User: The target is a Rap1a immunity protein domain-containing protein from an unclassified Mesorhizobium, possibly just one domain of it. How does this 94-residue minibinder sit on it?

Target sequence: MKYIIAVAVVLVSSQASKAAEGTQLLGACRELVGGLHSNNQTKDGINVPNTFTSGLCMGSMEMLQALSQLRFQGESRPALALCVPTEVRTTQYARIVVKYLDAHPEELHQDGSYLAYMALNSAFPCKEAQSAK

Starting design: MDEEIKKAIEEAKKAFERAMKFIEKAKKEVKDLGLDEAEDLLEDLKKELKELLDSLSVENIFKRIGYFKAKGKLNLIKLILKELKKKKKKKKKK

Predicted complex (target, then binder):
Amino acid sequence: MKYIIAVAVVLVSSQASKAAEGTQLLGACRELVGGLHSNNQTKDGINVPNTFTSGLCMGSMEMLQALSQLRFQGESRPALALCVPTEVRTTQYARIVVKYLDAHPEELHQDGSYLAYMALNSAFPCKEAQSAK
Amino acid sequence: MDEEIKKAIEEAKKAFERAMKFIEKAKKEVKDLGLDEAEDLLEDLKKELKELLDSLSVENIFKRIGYFKAKGKLNLIKLILKELKKKKKKKKKK
């Protein structure tokens, strides 16, 4: 019962309010990254928060990866100015976001999606764009 | 089944429906922006949301990591479209 209520409340709140803050995204991505190396807790109450957290980060990274490949019609340059190598997996995206947010606590009040973009732009800029020529 | 749970399920259905409406508007906007392949990306996301909505039930709602993945994807799309529309306005002004 409580798991169903928790999931429904999260879905409704997320649709009704602004995008998650950087602290929410950081926590989500820390748990995803930590889950790659941990034994997982066996308590049922923890599973619901972990599922939400891992899903939020995973979906954000997957969409950021997909969006990074888009180009405006007739242009060869990525529309988002992200030059991420194709072999970089979404779990590496999450690690990059965690590292960036850990290094920028003064930014955590900002939109989490924006900060995820900033993290990837910092790690994988398009060198041609930096020339601004 | 508690009335509170029925309310939560109904509100979730409305949220999925609003998200699918947003995606239809976004498809028109990415076409106007000339963003190649974005329309197919958004159609794929809409299909993903439709499958989640069709499977929405009391028995399986909390076991579907997919609900939270869709939330992350919607957040990214909303931000990126907002920023790309700003860029187009600045370019048009110049």

Model: Mostly through its fourth helix. Binder F68 lies against target T51, F52 and G55, binder K69 and K73 form salt bridges with target E62, and binder L76 and I80 reach a hydrophobic patch around target L67. Binder L41 joins that patch from the second helix, while the loop at binder 34–36 runs along target 70–73. All structures and binding effects here are computed, not measured, and may be mistaken.

User: What does the swap L41W do?

Model: It is predicted to weaken binding greatly. The leucine rests against target M63, A66 and L67, and with tryptophan there is no reliable bound arrangement. The indole probably needs more room than this spot offers.

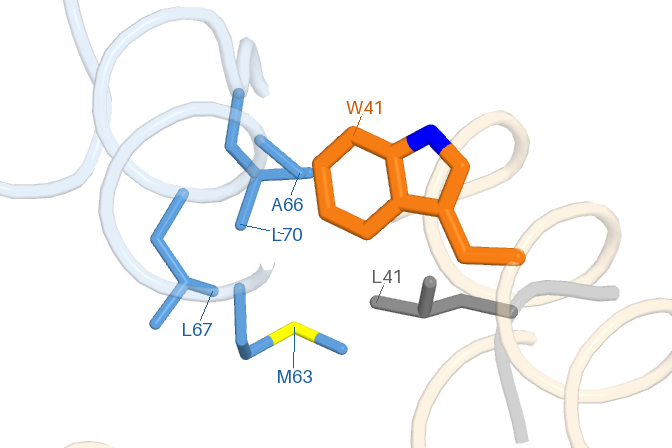
L41W beside target M63, A66, L67 and L70, with the old side chain gray, the new one orange and target residues blue. Each close-up shows one of several predicted models, with close polar atoms joined by dashes; only those that persist from model to model count as bonds in the text.

User: How about K82D, in the fourth helix?

Model: Predicted affinity is essentially unchanged. Neither side chain keeps a contact with the target, which may be why reversing the charge matters so little. The starting design remains the running best.

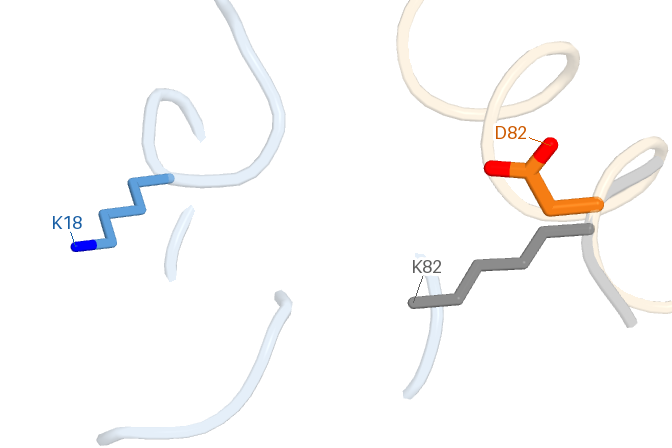
K82D shown with target K18.

User: And L74V, in the same helix?

Model: This candidate is predicted to bind about as tightly as before. Neither leucine nor valine consistently engages the target, so the smaller side chain has no contact to lose. It is not kept.

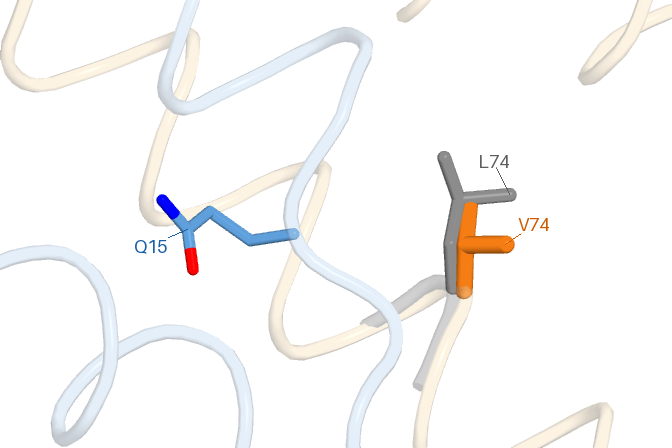
L74V shown with target Q15.

User: What happens with L35Y in the loop?

Model: It is expected to reduce affinity sharply. The leucine nestles against target L70 and F72, between binder G34 and D36, which hydrogen-bond to the target's backbone. With tyrosine, the binder has no convincing placement. A larger ring may pry the paired loops apart.

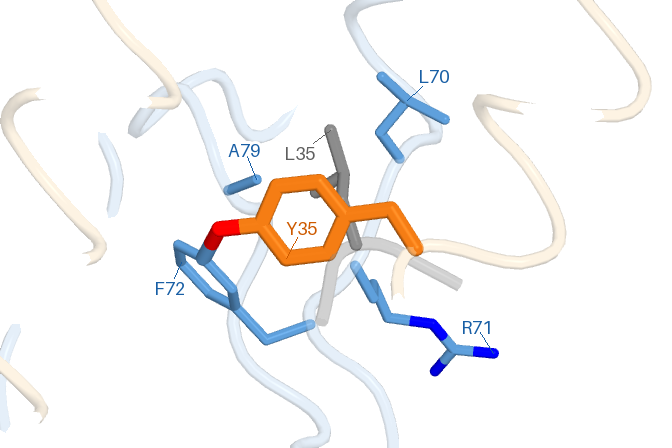
L35Y among target L70, R71, F72 and A79.

User: What about F16Q in the first helix?

Model: The candidate is predicted to bind more weakly. Neither residue holds a steady target contact in this comparison, so the interface gives no explanation. Losing a large hydrophobic group might loosen the binder's own packing.

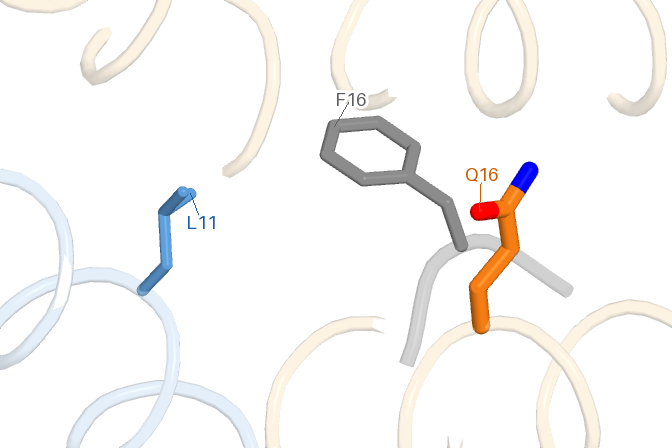
F16Q shown with target L11.

User: How does L41V fare?

Model: It is predicted to strengthen binding and becomes the running best. Valine keeps the contacts with target M63 and A66 but gives up L67. Elsewhere, binder L84 gains target F72 and binder K91 forms a salt bridge with target E75, while binder I5 loses target I5. Taken with the tryptophan result, this suggests a tight space where a compact side chain lets the surrounding surfaces settle together.

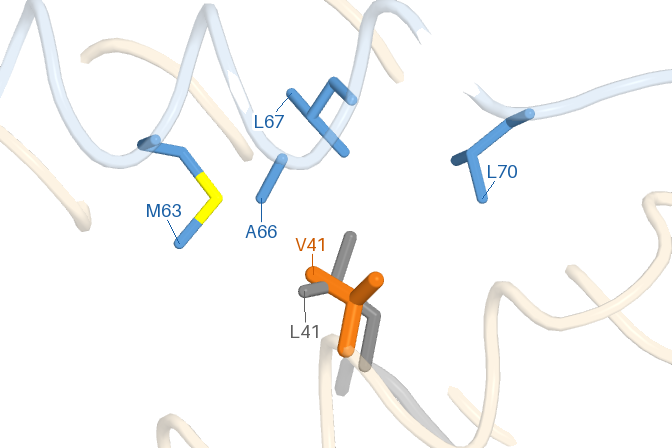
L41V beside target M63, A66, L67 and L70.

User: With V41 in place, what does K69L do?

Model: The swap is predicted to destabilize the complex severely. Lysine lies along target G55, M58 and G59 and ends in a salt bridge with E62. Leucine leaves the binding mode uncertain. It is greasy, like the lysine stem, but shorter and uncharged, so it probably cannot do both jobs.

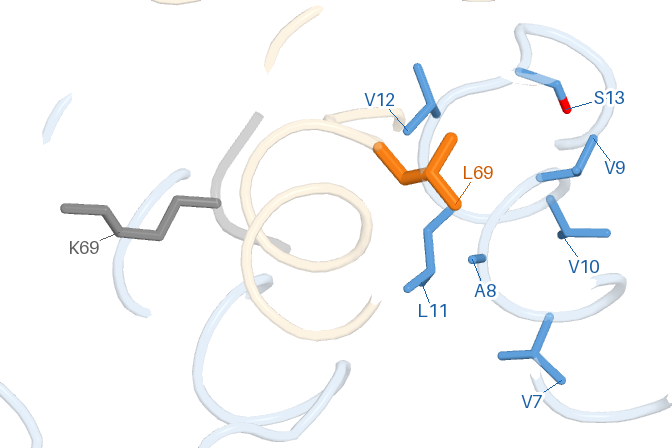
K69L laid onto the earlier design's pose, with target V7 through S13.

User: And E4R, near the binder's N-terminus?

Model: No real change in affinity is expected. Neither side chain has a lasting target contact here. Binder L79 picks up target D111, while binder F68 loses T51 and binder L84 loses F72, with no apparent net effect. E4 stays.

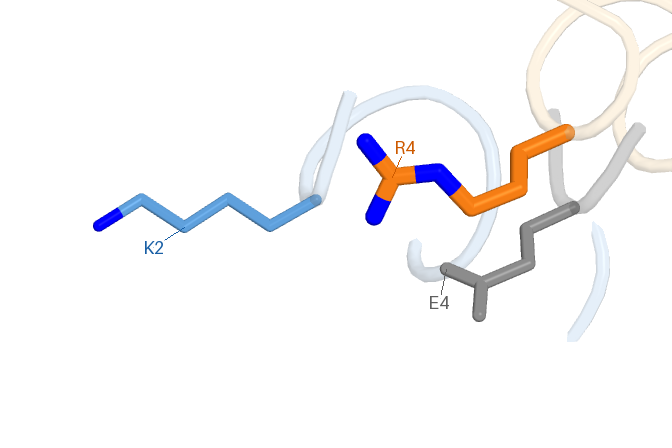
E4R shown with target K2.

User: What comes of A38E in the second helix?

Model: Binding is predicted to weaken drastically. The alanine's methyl group touches target L70, and the glutamate candidate finds no dependable pose. A longer, charged side chain pressed against leucine likely brings both crowding and the cost of shedding water.

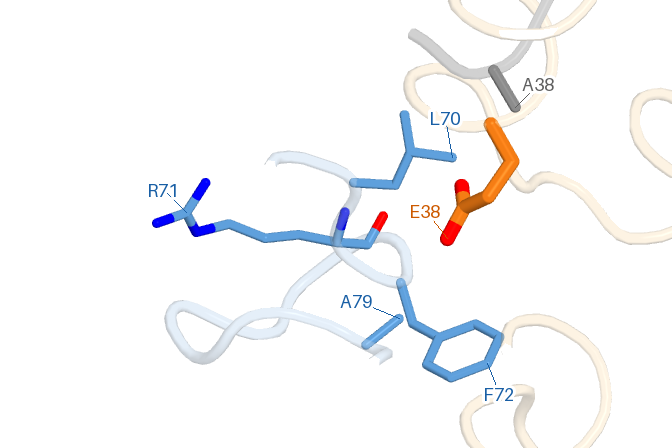
A38E laid onto the earlier design's pose, with target L70, R71, F72 and A79.

User: What about E11S?

Model: It is expected to reduce affinity. Neither residue makes a regular target contact, yet the fourth helix loses packing: binder F68 with target T51, K73 with target E62, and I77 with target M63. Serine favors helices less than glutamate does, so the effect could pass indirectly through the binder's fold.

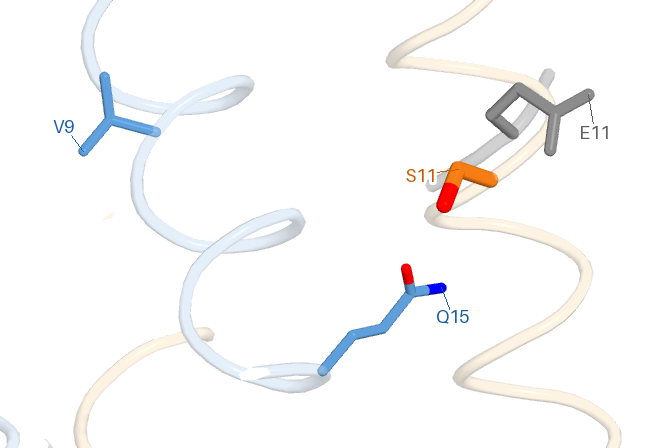
E11S shown with target V9 and Q15.

User: How does I80L turn out?

Model: It is expected to enhance affinity, and this candidate, carrying V41 and L80, is now the running best. Both isomers touch target L67 and the target's own L80. Binder F68 gains a backbone hydrogen bond with target L56, while binder K73 loses packing on E62 and binder I77 on L67. With the same partners at the swapped position, the benefit may come from leucine's shape or its greater preference for helices.

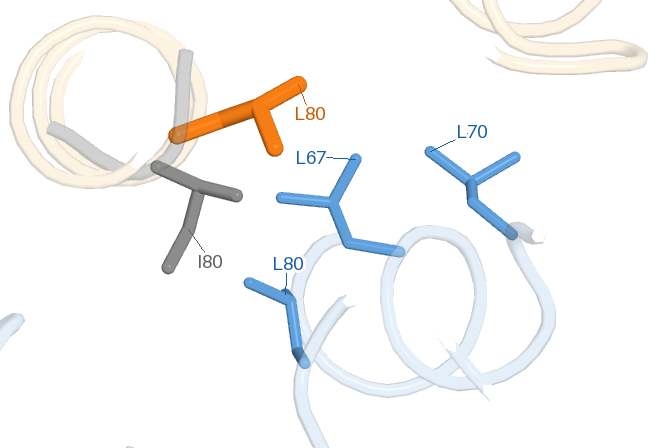
I80L beside target L67, L70 and L80.

User: What is the effect of F68E?

Model: It is predicted to destabilize the complex. Phenylalanine covers target T51, F52 and G55 and makes that backbone bond to L56. Glutamate retains only F52 and G55, and binder K69 also loses packing against target E62. Binder R64 reaches target F52 and binder V41 meets A66, evidently without compensating. A flat, nonpolar ring seems to suit this surface better than a carboxylate.

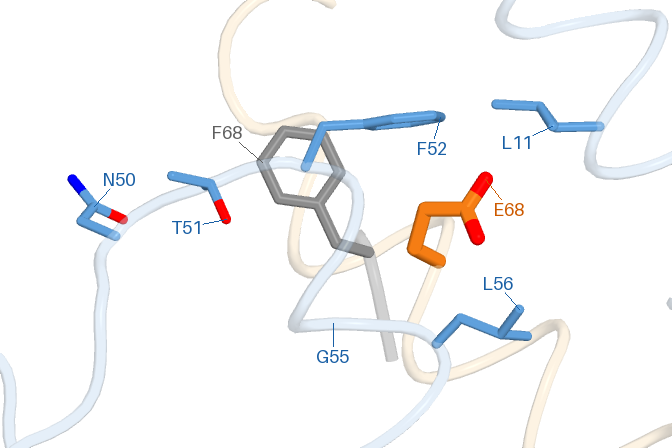
F68E among target L11, N50, T51, F52, G55 and L56.

User: And L76M?

Model: Predicted binding stays about level, so leucine is retained. Methionine keeps target S60, M63, L64 and S113 but misses L67. Elsewhere, added packing, including binder L79 on target D111, accompanies lost hydrogen bonds to the backbone of target L56 and A79. The pocket appears to accept a flexible hydrophobic chain of similar size.

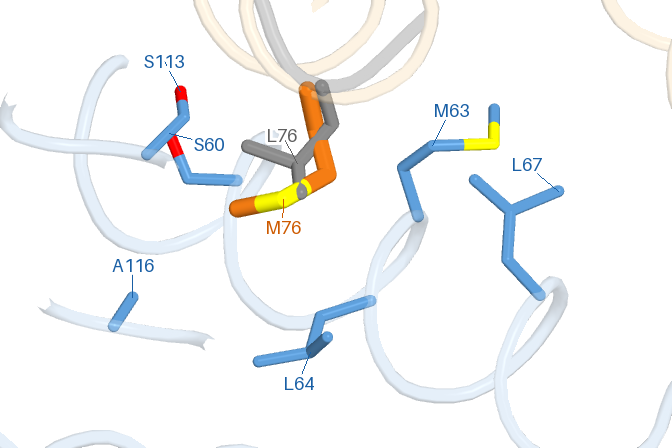
L76M surrounded by target S60, M63, L64, L67, S113 and A116.

User: What does G72L do?

Model: The candidate is predicted to bind far more weakly. Binder G72 only grazes target L56, G59 and S60, and with leucine no trustworthy complex emerges. The helices probably pass so close here that a bulky side chain forces them apart.

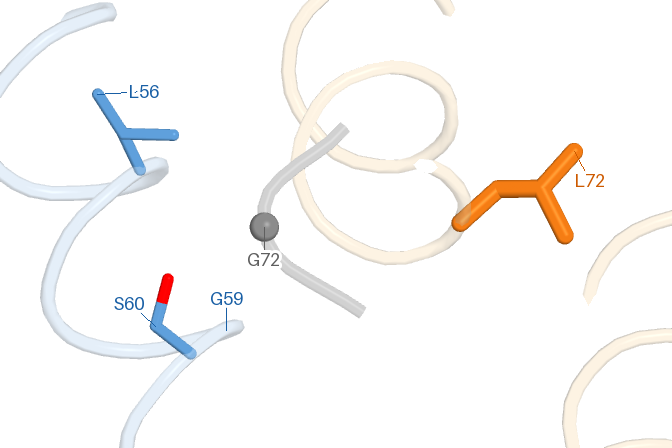
G72L laid onto the earlier design's pose, with target L56, G59 and S60.

User: How about R64K, just before the fourth helix?

Model: This swap is predicted to weaken binding. The charge is preserved, and neither residue steadily touches the target. Nearby, binder F68 loses its backbone bond to target L56, and binder K69 its packing on E62. Arginine may help position the start of the helix, though the contacts do not show how.

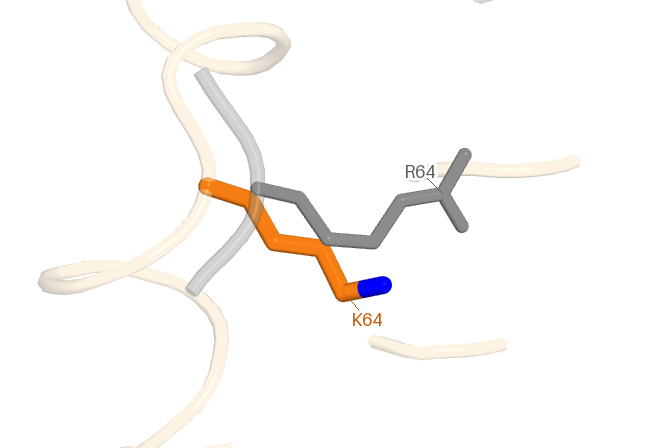
A close-up of R64K, with no target residue near enough to draw.

User: And D2E?

Model: Affinity is expected to drop. Neither acid has a persistent target partner and no other contacts change, so the contacts leave this result unexplained.

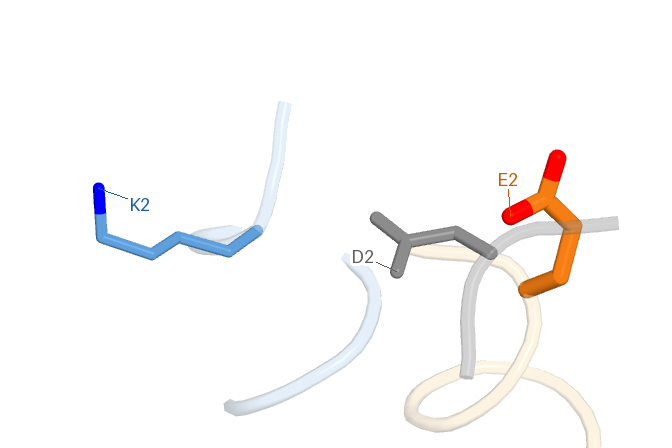
D2E shown with target K2.

User: What happens with L80Y in the binder?

Model: It is predicted to destabilize the complex profoundly. Leucine fits against target L67 and L80, whereas tyrosine yields no credible docked structure. Since isoleucine also fits, the site seems to take a medium aliphatic group but not a long ring tipped with a hydroxyl.

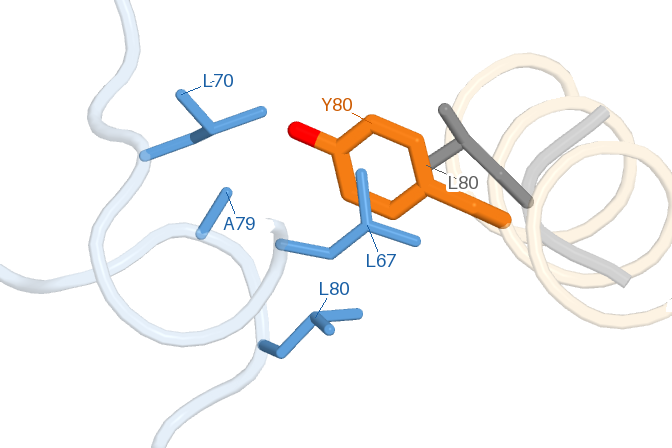
Binder L80Y beside target L67, L70, A79 and L80.

User: What about L84W, a turn along the helix?

Model: Binding is predicted to be much weaker. Tryptophan still touches target F72, as leucine does, and binder I77 regains target L67. However, binder D36 loses its backbone bond to target R71 and its contact with Q73, and binder F68 loses its bond to L56. The extra bulk may disturb the target loop around F72 and spoil its pairing with the binder.

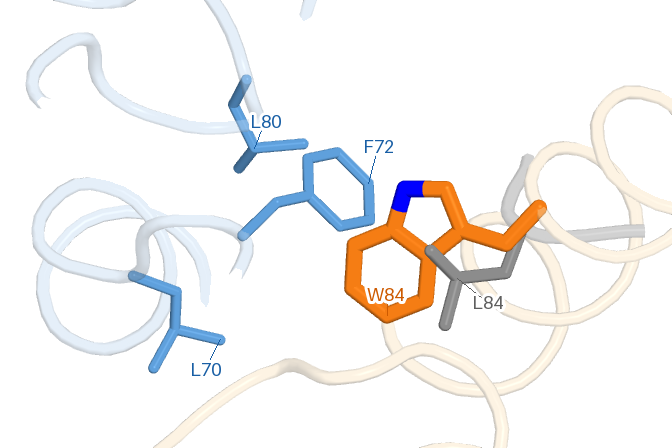
L84W beside target L70, F72 and L80.

User: How does K69N fare?

Model: It is expected to reduce affinity substantially. Asparagine touches target G59 and hydrogen-bonds to E62, but the salt bridge and the packing on G55 and M58 disappear. Binder A8 also loses target I5, and binder F68 its backbone bond. Together with leucine's result, this suggests the position needs lysine's reach and positive charge together.

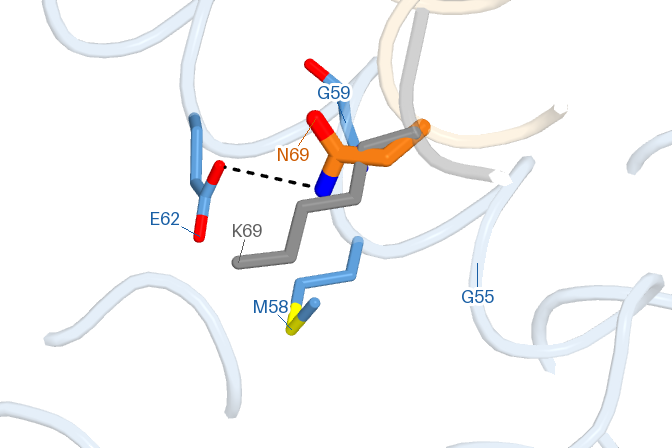
K69N with target G55, M58, G59 and E62.

User: Which design is best overall, and what does this target want from a binder?

Model: The design carrying L41V and I80L, which is predicted to bind far more tightly than the start and has a confidently modelled interface.

Final design: MDEEIKKAIEEAKKAFERAMKFIEKAKKEVKDLGLDEAEDVLEDLKKELKELLDSLSVENIFKRIGYFKAKGKLNLIKLLLKELKKKKKKKKKK

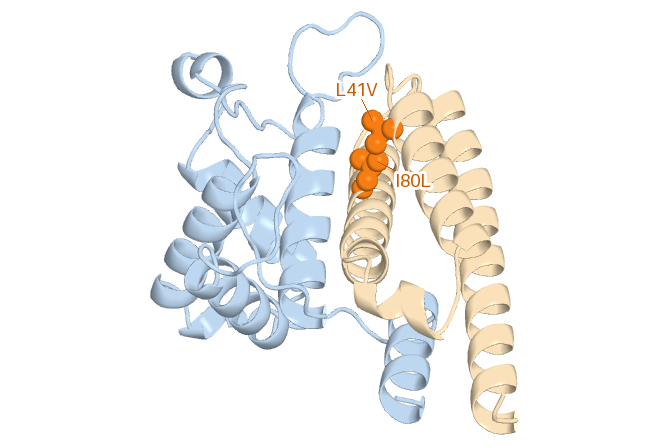
The whole final complex, with the target pale blue, the binder pale orange and the side chains that differ from the start as orange spheres.

The predictions favor a close-fitting helix laid along target residues 55–67. On the binder, that means an aromatic ring at 68, glycine at 72, and lysines at 69 and 73 facing target E62. The hydrophobic patch around target M63 and L67 suits modest nonpolar side chains: valine at binder 41, leucine or methionine at 76, and leucine at 80. Beside target L70 and F72, the predictions favor keeping binder L35, A38 and L84, along with the backbone pairing of G34 and D36.

They disfavor large rings at binder 35, 41, 80 and 84, bulk at 72, acids at 38 and 68, and shorter, uncharged residues at 69. Binder positions 4, 74 and 82 tolerate the swaps tried, but the predicted losses at 2, 11, 16 and 64 show that a residue without a steady target contact is not necessarily free to change.